# Review of an antibody Fv against a TusA family sulfurtransferase

The Fv covers a surface of the TusA family sulfurtransferase formed by helices, neighbouring loops and a little strand, where a hydrophobic patch lies beside charged side chains. All structures and binding effects described here are computed, not measured.

Target sequence: MDVEELKNLKPDLVVDARGQSCPGPMLEAKKALTKVPAGGILEVLSSDKGTRRDLPALCKKMGHEFLGYIEEGGYDRLFVRKKK

Starting design: VH: EVQLVESGGGLVKPGGSLRLSCAASGFTFSNYYMHWVRQTPEKRLEWVATISPVFDLEYFPDSVKGRFTISRDNAKNSLYLQMNSLRAEDTAVYYCARSAFESRRYYYSALAVWGQGTTVTVSS VL: DIVMTQTPLSLSVTPGQPASISCKSSQRLDDSNGNAYLNWYLQKPGQSPQLLIYYASNRFSGVPDRFSGSGSGTDFTLKISRVEAEDVGVYYCMQVSQDTDTFGGGTKVEIK

This is the structural model for those sequences.
């Protein structure tokens, strides 16, 4: 998804993991996904740049969809769709 | 003292397989991204594989993707590289490497600890 | 993959004189916060590589202050203010800005 499409998403849950180092944002994302309905959207806030690489890989491993990220000042907004 | 010791190198024919091991000590192995980097006979350095802590997420360049597998055993403080369908261009010294910092900014990791390397020769 | 180009391929330096090594990338290595994801390594003869500089300009622990890194975007430089005999070896840059990591081709530094 492009940045404009991502900005228009309405997440079902937002997890603020800013200030946490890996694996913190990943653990928070996995935990939060248990609370997201199937087809729903999780937004993860992370200041750890490693999340850009690791969250898509985790989504693929778990069977969920990584939609993309938006770079903000000092952190990212990362978006995941729960498939099941 | 932080140490990484590679083993398992040797001579193998093209199309063959080889498994490398890396024994780690002196740090909390399970907290770190671990890497394999190789140095060709021409002295070029090439990143080969990375494995993340906790979720064991695996990353490879296209040159080895599908042929190499990286794994770790945190109980044994050991890192492994399974190399299949080996080619002459895989001939290199293979280094085990650890990131400078625990699990932080992995995407931008610096490789601060290196082993002494183990030599793999792929030749007829 | 991001292509990393180092120049020169080799340097012959009189002891006590400065040296400068360039590393250019095919894509930007910095982010909107000004962080640049380029590392520098030295491999001394017969040794494994050792980390000198991480994220373009940060000296790793134990690295002498005569080593400094700079640059942004696609252009990066490693400088040695006064080359010593122990600085002989091959210097490599490495980009870590994306999901694949790539090294430059190396710059050999010798004492004249």
């Amino acid at each position: 998804m492009d940045v404009e499409e991502l900005k228009n998403l309405k997440p079902d849950l937002v997890v603020d993991a800013r200030g946490q180092s890996c694996p913190g944002p990943m653990l928070e994302a996995k935990k939060a996904l248990t609370k997201v309905p199937a087809g729903g959207i999780l937004e993860v806030l992370s200041s750890d740049k490693g999340t850009r690489r690791d969250l898509p890989a985790l989504c693929k491993k778990m069977g969920h969809e990584f939609l993309g990220y938006i770079e903000e000042g000092g952190y990212d907004r990362l978006f995941v769709r729960k498939k099941k | 003292e932080v140490q990484l010791v590679e083993s398992g190198g040797g001579l193998v024919k093209p199309g063959g397989s080889l498994r490398l091991s890396c024994a780690a000590s002196g740090f909390t192995f399970s907290n770190y991204y671990m890497h394999w980097v190789r140095q060709t006979p021409e002295k070029r350095l090439e990143w080969v594989a990375t494995i993340s802590p906790v979720f064991d997420l695996e990353y490879f360049p296209d040159s080895v993707k599908g042929r190499f597998t990286i794994s770790r055993d945190n109980a044994k403080n050991s890192l492994y590289l399974q190399m299949n369908s080996l080619r002459a261009e895989d001939t290199a010294v293979y280094y085990c490497a650890r990131s400078a910092f625990e699990s932080r900014r992995y995407y931008y990791s610096a490789l601060a600890v290196w082993g002494q390397g183990t030599t793999v020769t792929v030749s007829s | 993959d991001i292509v990393m180009t180092q120049t020169p391929l080799s340097l012959s330096v009189t002891p006590g004189q400065p040296a400068s090594i360039s590393c250019k990338s095919s894509q930007r290595l910095d982010d909107s916060n000004g962080n640049a994801y380029l590392n520098w390594y030295l491999q001394k003869p017969g040794q494994s590589p050792q980390l000198l500089i991480y994220y373009a300009s940060n000296r790793f622990s134990g690295v002498p202050d005569r080593f400094s890194g700079s640059g942004s975007g696609t252009d990066f430089t490693l400088k040695i203010s006064r080359v010593e005999a122990e600085d002989v070896g091959v210097y490599y840059c490495m980009q870590v800005s994306q999901d694949t990591d790539t090294f430059g081709g190396g710059t050999k530094v010798e004492i004249k």

Numbering is sequential along each chain. At the start, heavy-chain CDR-H2 covers target P23, M26, L27, A57 and L58, while heavy-chain Y33 and Y59 hydrogen-bond to target D54. CDR-H3 lies over target S21, K49, G50 and R53, and the light chain reaches target K49, R53, E71 and G74. Each trial is compared with the working design, the best so far.

Trial 1. When Y to N at heavy-chain position 107 is introduced, predicted binding is about the same. The CDR-H3 tyrosine rests against target G50 and R53, whereas asparagine finds no lasting partner. Heavy-chain Y108 also leaves target K49, so this packing appears dispensable.

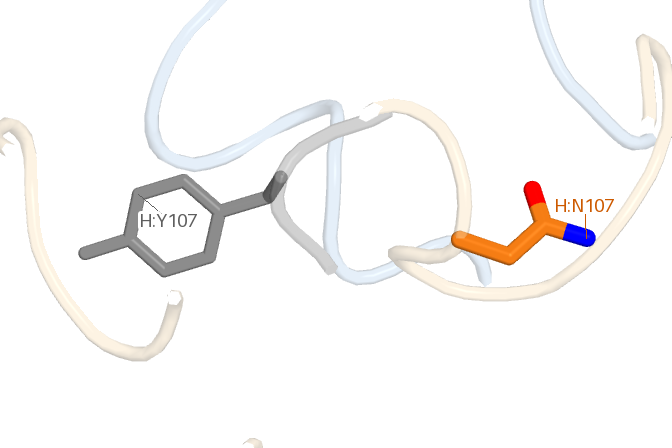
Y to N at heavy-chain position 107 is shown with the old side chain gray and the new one orange, the old binder laid onto the new pose and no target residue (blue in other close-ups) near enough to draw. Only one of the repeated predictions is pictured each time, with dashes for its possible hydrogen bonds; the discussion ignores those that don't recur across predictions.

Trial 2. S to G at heavy-chain position 103 seems to hurt predicted binding. The serine only grazes target S21, C22, P23 and D48, yet the variant cannot be placed reliably. Glycine may make CDR-H3 too flexible.

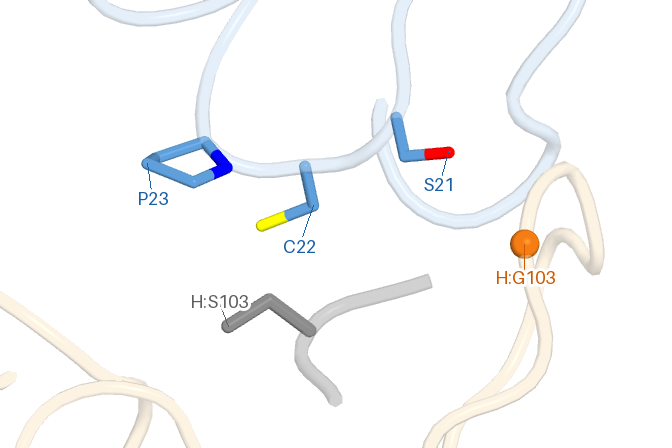
S to G at heavy-chain position 103 is laid onto the earlier pose beside target S21, C22 and P23.

Trial 3. The variant with Y to D at heavy-chain position 59 is expected to bind less tightly than the working design. This CDR-H2 tyrosine lies against target R53 and A57 and hydrogen-bonds to D54. Aspartate yields no dependable pose, plausibly because it removes the ring and brings negative charge toward target D54.

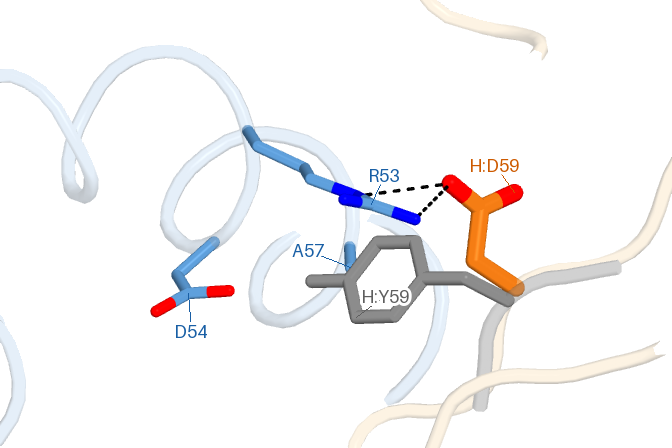
Y to D at heavy-chain position 59 appears with target R53, D54 and A57.

Trial 4. With R to Y at heavy-chain position 104 and R to F at 105, the modelled complex is about as tight as before. Tyrosine takes over the arginine's packing on target S21, while phenylalanine gives up a faint contact with target D48 and G50. Neither positive charge seems essential here.

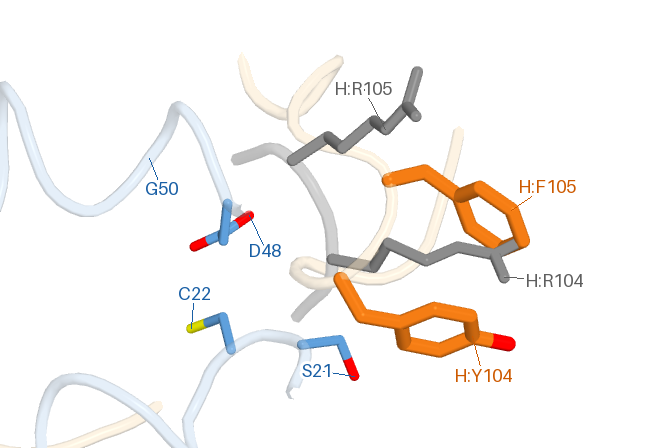
R to Y at heavy-chain position 104 and R to F at 105 appear with target S21, C22, D48 and G50.

Trial 5. Y to F at both heavy-chain position 107 and light-chain position 37 looks neutral for predicted binding. The heavy-chain ring moves from target G50 and R53 to K49 and G50, and the light-chain ring, in CDR-L1, still brushes target K49. Both hydroxyls appear expendable in this design.

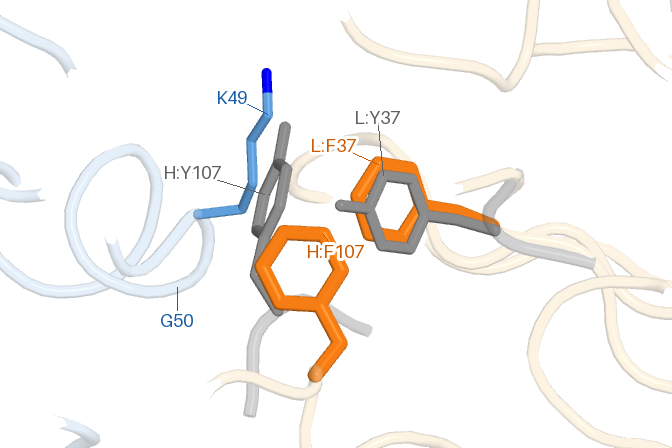
Y to F at heavy-chain position 107 and light-chain position 37 appears with target K49 and G50, the old binder laid onto the new pose.

Trial 6. The variant with Q to P at light-chain position 98 and D to S at 99 is expected to bind about as well as the working design. Both original CDR-L3 residues only skim target R53. Proline skims target R52 and R53 and serine holds no contact, so little changes hands.

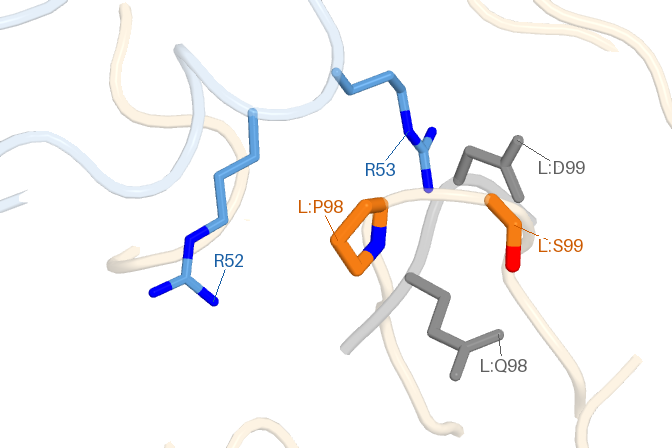
Q to P at light-chain position 98 and D to S at 99 appear with target R52 and R53.

Trial 7. When F to V at heavy-chain position 55 and L to H at 57 are introduced, the predicted complex is far weaker. The phenylalanine sits against target M26, L27, K30 and L58, with a backbone hydrogen bond to K61, and the leucine covers target D54, A57 and L58. The variant has no trustworthy pose. Lost hydrophobic coverage is the likely cause, though the replacements cannot be judged separately.

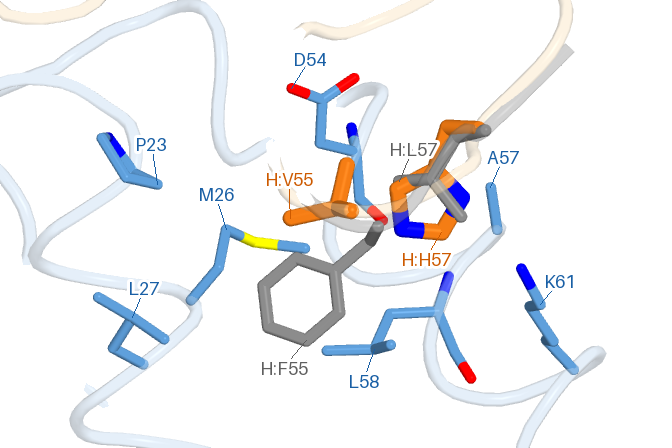
F to V at heavy-chain position 55 and L to H at 57 are laid onto the earlier pose near target M26, L27, A57 and L58.

Trial 8. S to D at heavy-chain position 109 seems to help predicted binding. The CDR-H3 serine has no stable partner, while aspartate forms a salt bridge with target K49, which probably drives the gain. Heavy-chain Y108 shifts from target K49 to C22 and D48, and light-chain D101 loses its salt bridge to target R53. The replacement enters the working design.

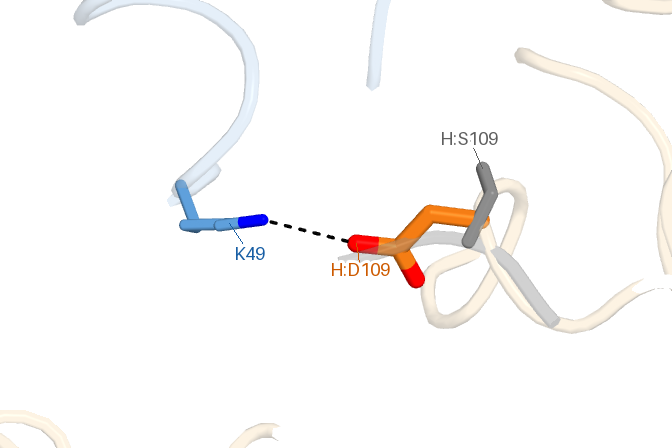
S to D at heavy-chain position 109 appears with target K49.

Trial 9. The variant with S to W at heavy-chain position 52 is expected to bind far less tightly. The small CDR-H2 serine just reaches target D54, and with tryptophan no convincing pose emerges. Its fused rings may not fit this space.

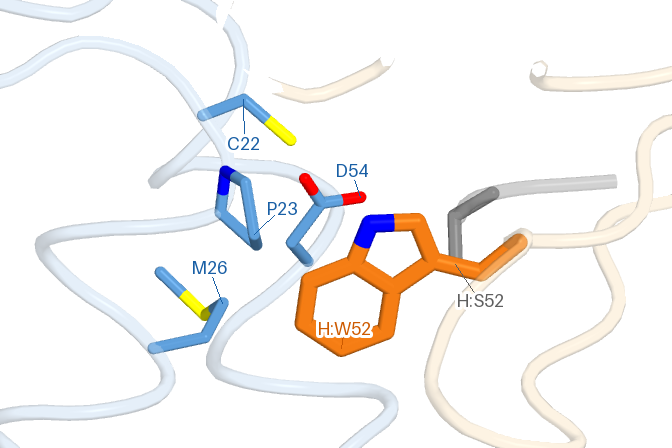
S to W at heavy-chain position 52 appears with target C22, P23, M26 and D54.

Trial 10. With S to Y at heavy-chain position 52, computed binding is essentially unchanged. Unlike serine, tyrosine packs against target C22 and D54 and hydrogen-bonds to R53 and D54, so a single ring fits. However, heavy-chain Y33 lets go of target D54, and heavy-chain F55 loses its bond to target K61. Gains and losses may cancel.

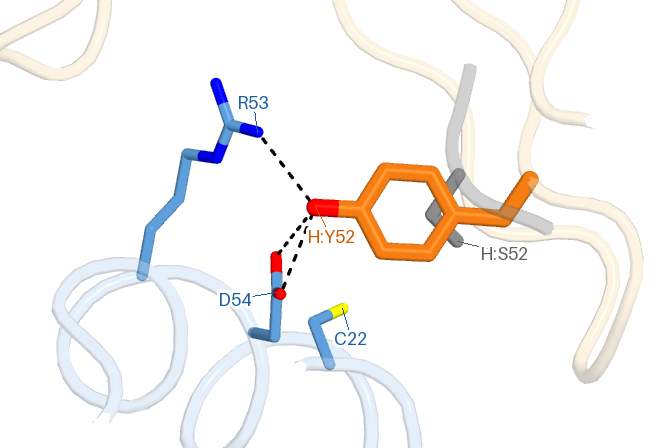
S to Y at heavy-chain position 52 appears with target C22, R53 and D54.

Trial 11. E to I at heavy-chain position 102 seems to help predicted binding greatly. Neither residue holds a contact with the target, though backbone hydrogen bonding to target S21 passes from heavy-chain S103 and R104 to Y106. The contacts do not explain so large a gain; a better-settled CDR-H3 is one possibility. The replacement is carried forward.

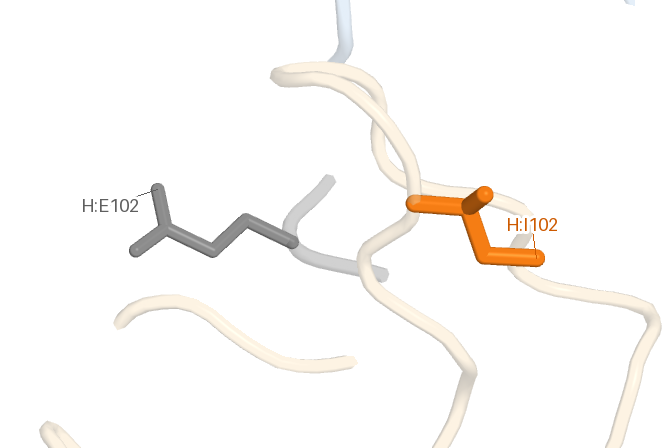
E to I at heavy-chain position 102 is shown with the old binder laid onto the new pose and no target residue near enough to draw.

Trial 12. The variant with Y to H at light-chain position 37 is expected to bind far less tightly than the working design. The tyrosine by now packs against target K49, which histidine fails to do. Salt bridges from heavy-chain D109 to target K49 and from light-chain D31 to target R52 disappear, as does the bond from heavy-chain Y106 to target S21. The tyrosine may hold the lysine in place for pairing.

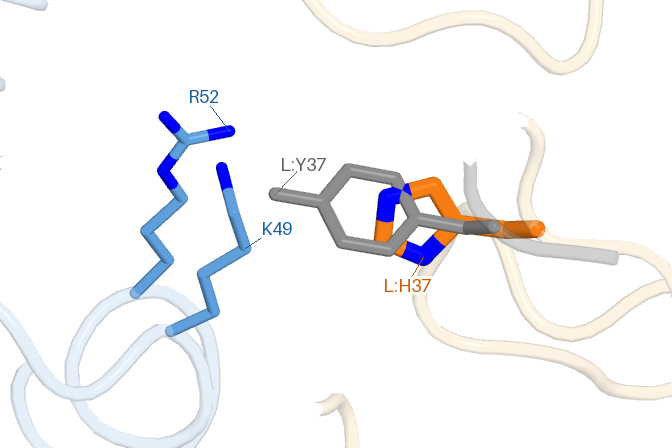
Y to H at light-chain position 37 appears with target K49 and R52.

Trial 13. When Y to A at light-chain position 37 is introduced, the modelled complex is far weaker. Alanine loses the packing on target K49 and the same polar links as histidine. The pose shifts, and heavy-chain D109 pairs with target R53 instead. Since phenylalanine is tolerated in trial 5, albeit in an earlier design, the six-membered ring may be what matters.

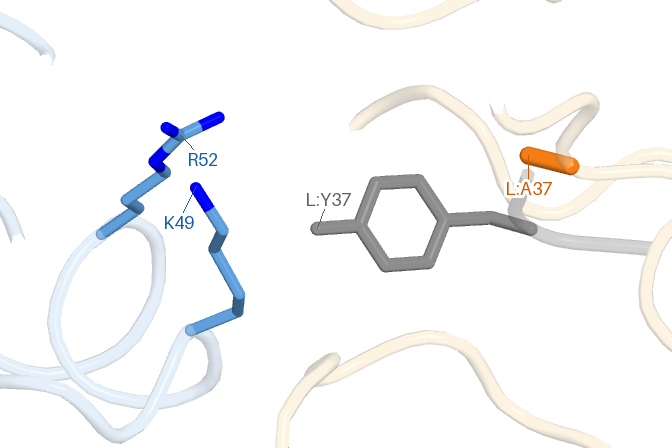
Y to A at light-chain position 37 appears with target K49 and R52.

Trial 14. N to D at light-chain position 33 seems to hurt predicted binding. The CDR-L1 asparagine rests on target G74 and hydrogen-bonds to its backbone. Aspartate instead pairs with target K49 close to the like-charged E71, while heavy-chain D109 switches to target R53. Repulsion and competition for the lysine probably outweigh the new salt bridges.

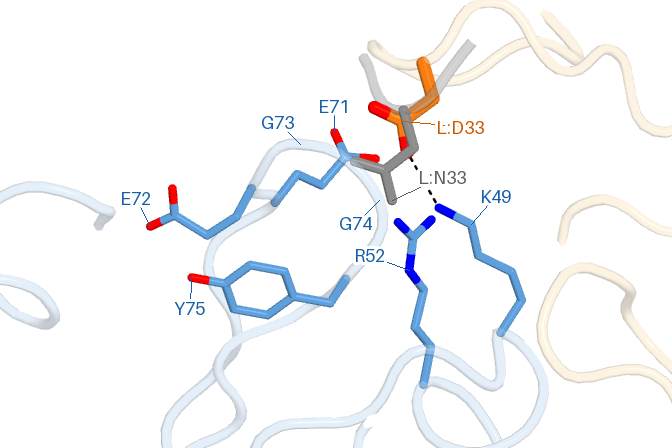
N to D at light-chain position 33 appears with target residues including K49, E71 and G74.

Trial 15. The variant with Y to S at heavy-chain position 106 is expected to bind about as well as the working design. The tyrosine packs against target C22 and makes a backbone hydrogen bond to S21, whereas serine only grazes target C22 and D48. The contacts leave this tolerance unexplained.

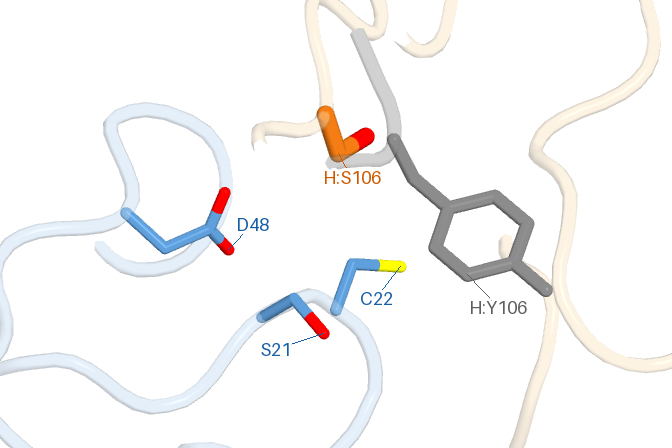
Y to S at heavy-chain position 106 appears with target S21, C22 and D48.

Trial 16. With R to G at heavy-chain position 104 and Y to F at 106, the predicted complex is tighter. Glycine gives up only a glancing contact with target S21. Phenylalanine keeps the backbone bond to target S21 and packs against P23 rather than C22. Light-chain D31 leaves both target R52 and the like-charged E71. Glycine may help the loop seat the ring on the proline, but neither replacement is tested alone. Both are kept.

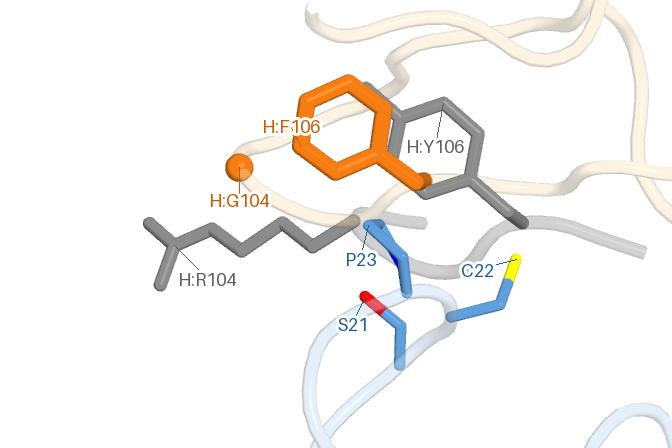
R to G at heavy-chain position 104 and Y to F at 106 appear with target S21, C22 and P23.

The best design overall is that of trial 16, with predicted binding far better than the start. It carries E to I at position 102, R to G at 104, Y to F at 106 and S to D at 109, all in the heavy chain.

Final design: VH: EVQLVESGGGLVKPGGSLRLSCAASGFTFSNYYMHWVRQTPEKRLEWVATISPVFDLEYFPDSVKGRFTISRDNAKNSLYLQMNSLRAEDTAVYYCARSAFISGRFYYDALAVWGQGTTVTVSS VL: DIVMTQTPLSLSVTPGQPASISCKSSQRLDDSNGNAYLNWYLQKPGQSPQLLIYYASNRFSGVPDRFSGSGSGTDFTLKISRVEAEDVGVYYCMQVSQDTDTFGGGTKVEIK

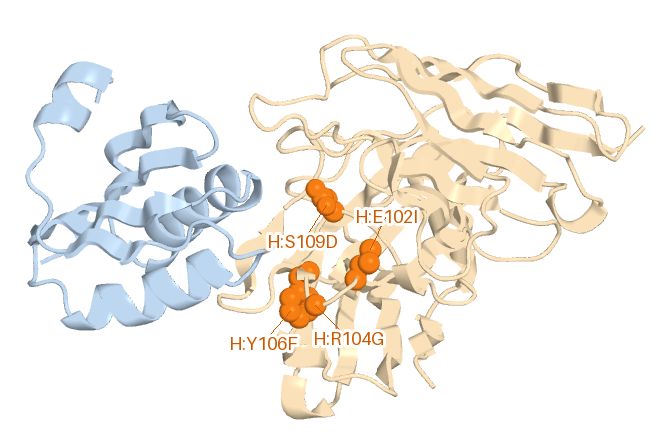
The whole final complex shows the target pale blue and the binder pale orange, with side chains that differ from the start as orange spheres.

The predictions favor large hydrophobic side chains, heavy-chain F55 and L57, over target M26, A57 and L58, with heavy-chain Y33 and Y59 hydrogen-bonding to target D54. At target K49 they favor an acid at heavy-chain position 109 together with a six-membered aromatic ring at light-chain position 37. Within CDR-H3 they prefer isoleucine to glutamate at heavy-chain position 102, and the combination of heavy-chain G104 and F106 near target S21 and P23. Heavy-chain position 107 appears tolerant. The replacements to avoid are acids at heavy-chain position 59 or light-chain position 33, both near target carboxylates, tryptophan at heavy-chain position 52, glycine at heavy-chain position 103, histidine or alanine at light-chain position 37, and the joint loss of the hydrophobic side chains at heavy-chain positions 55 and 57.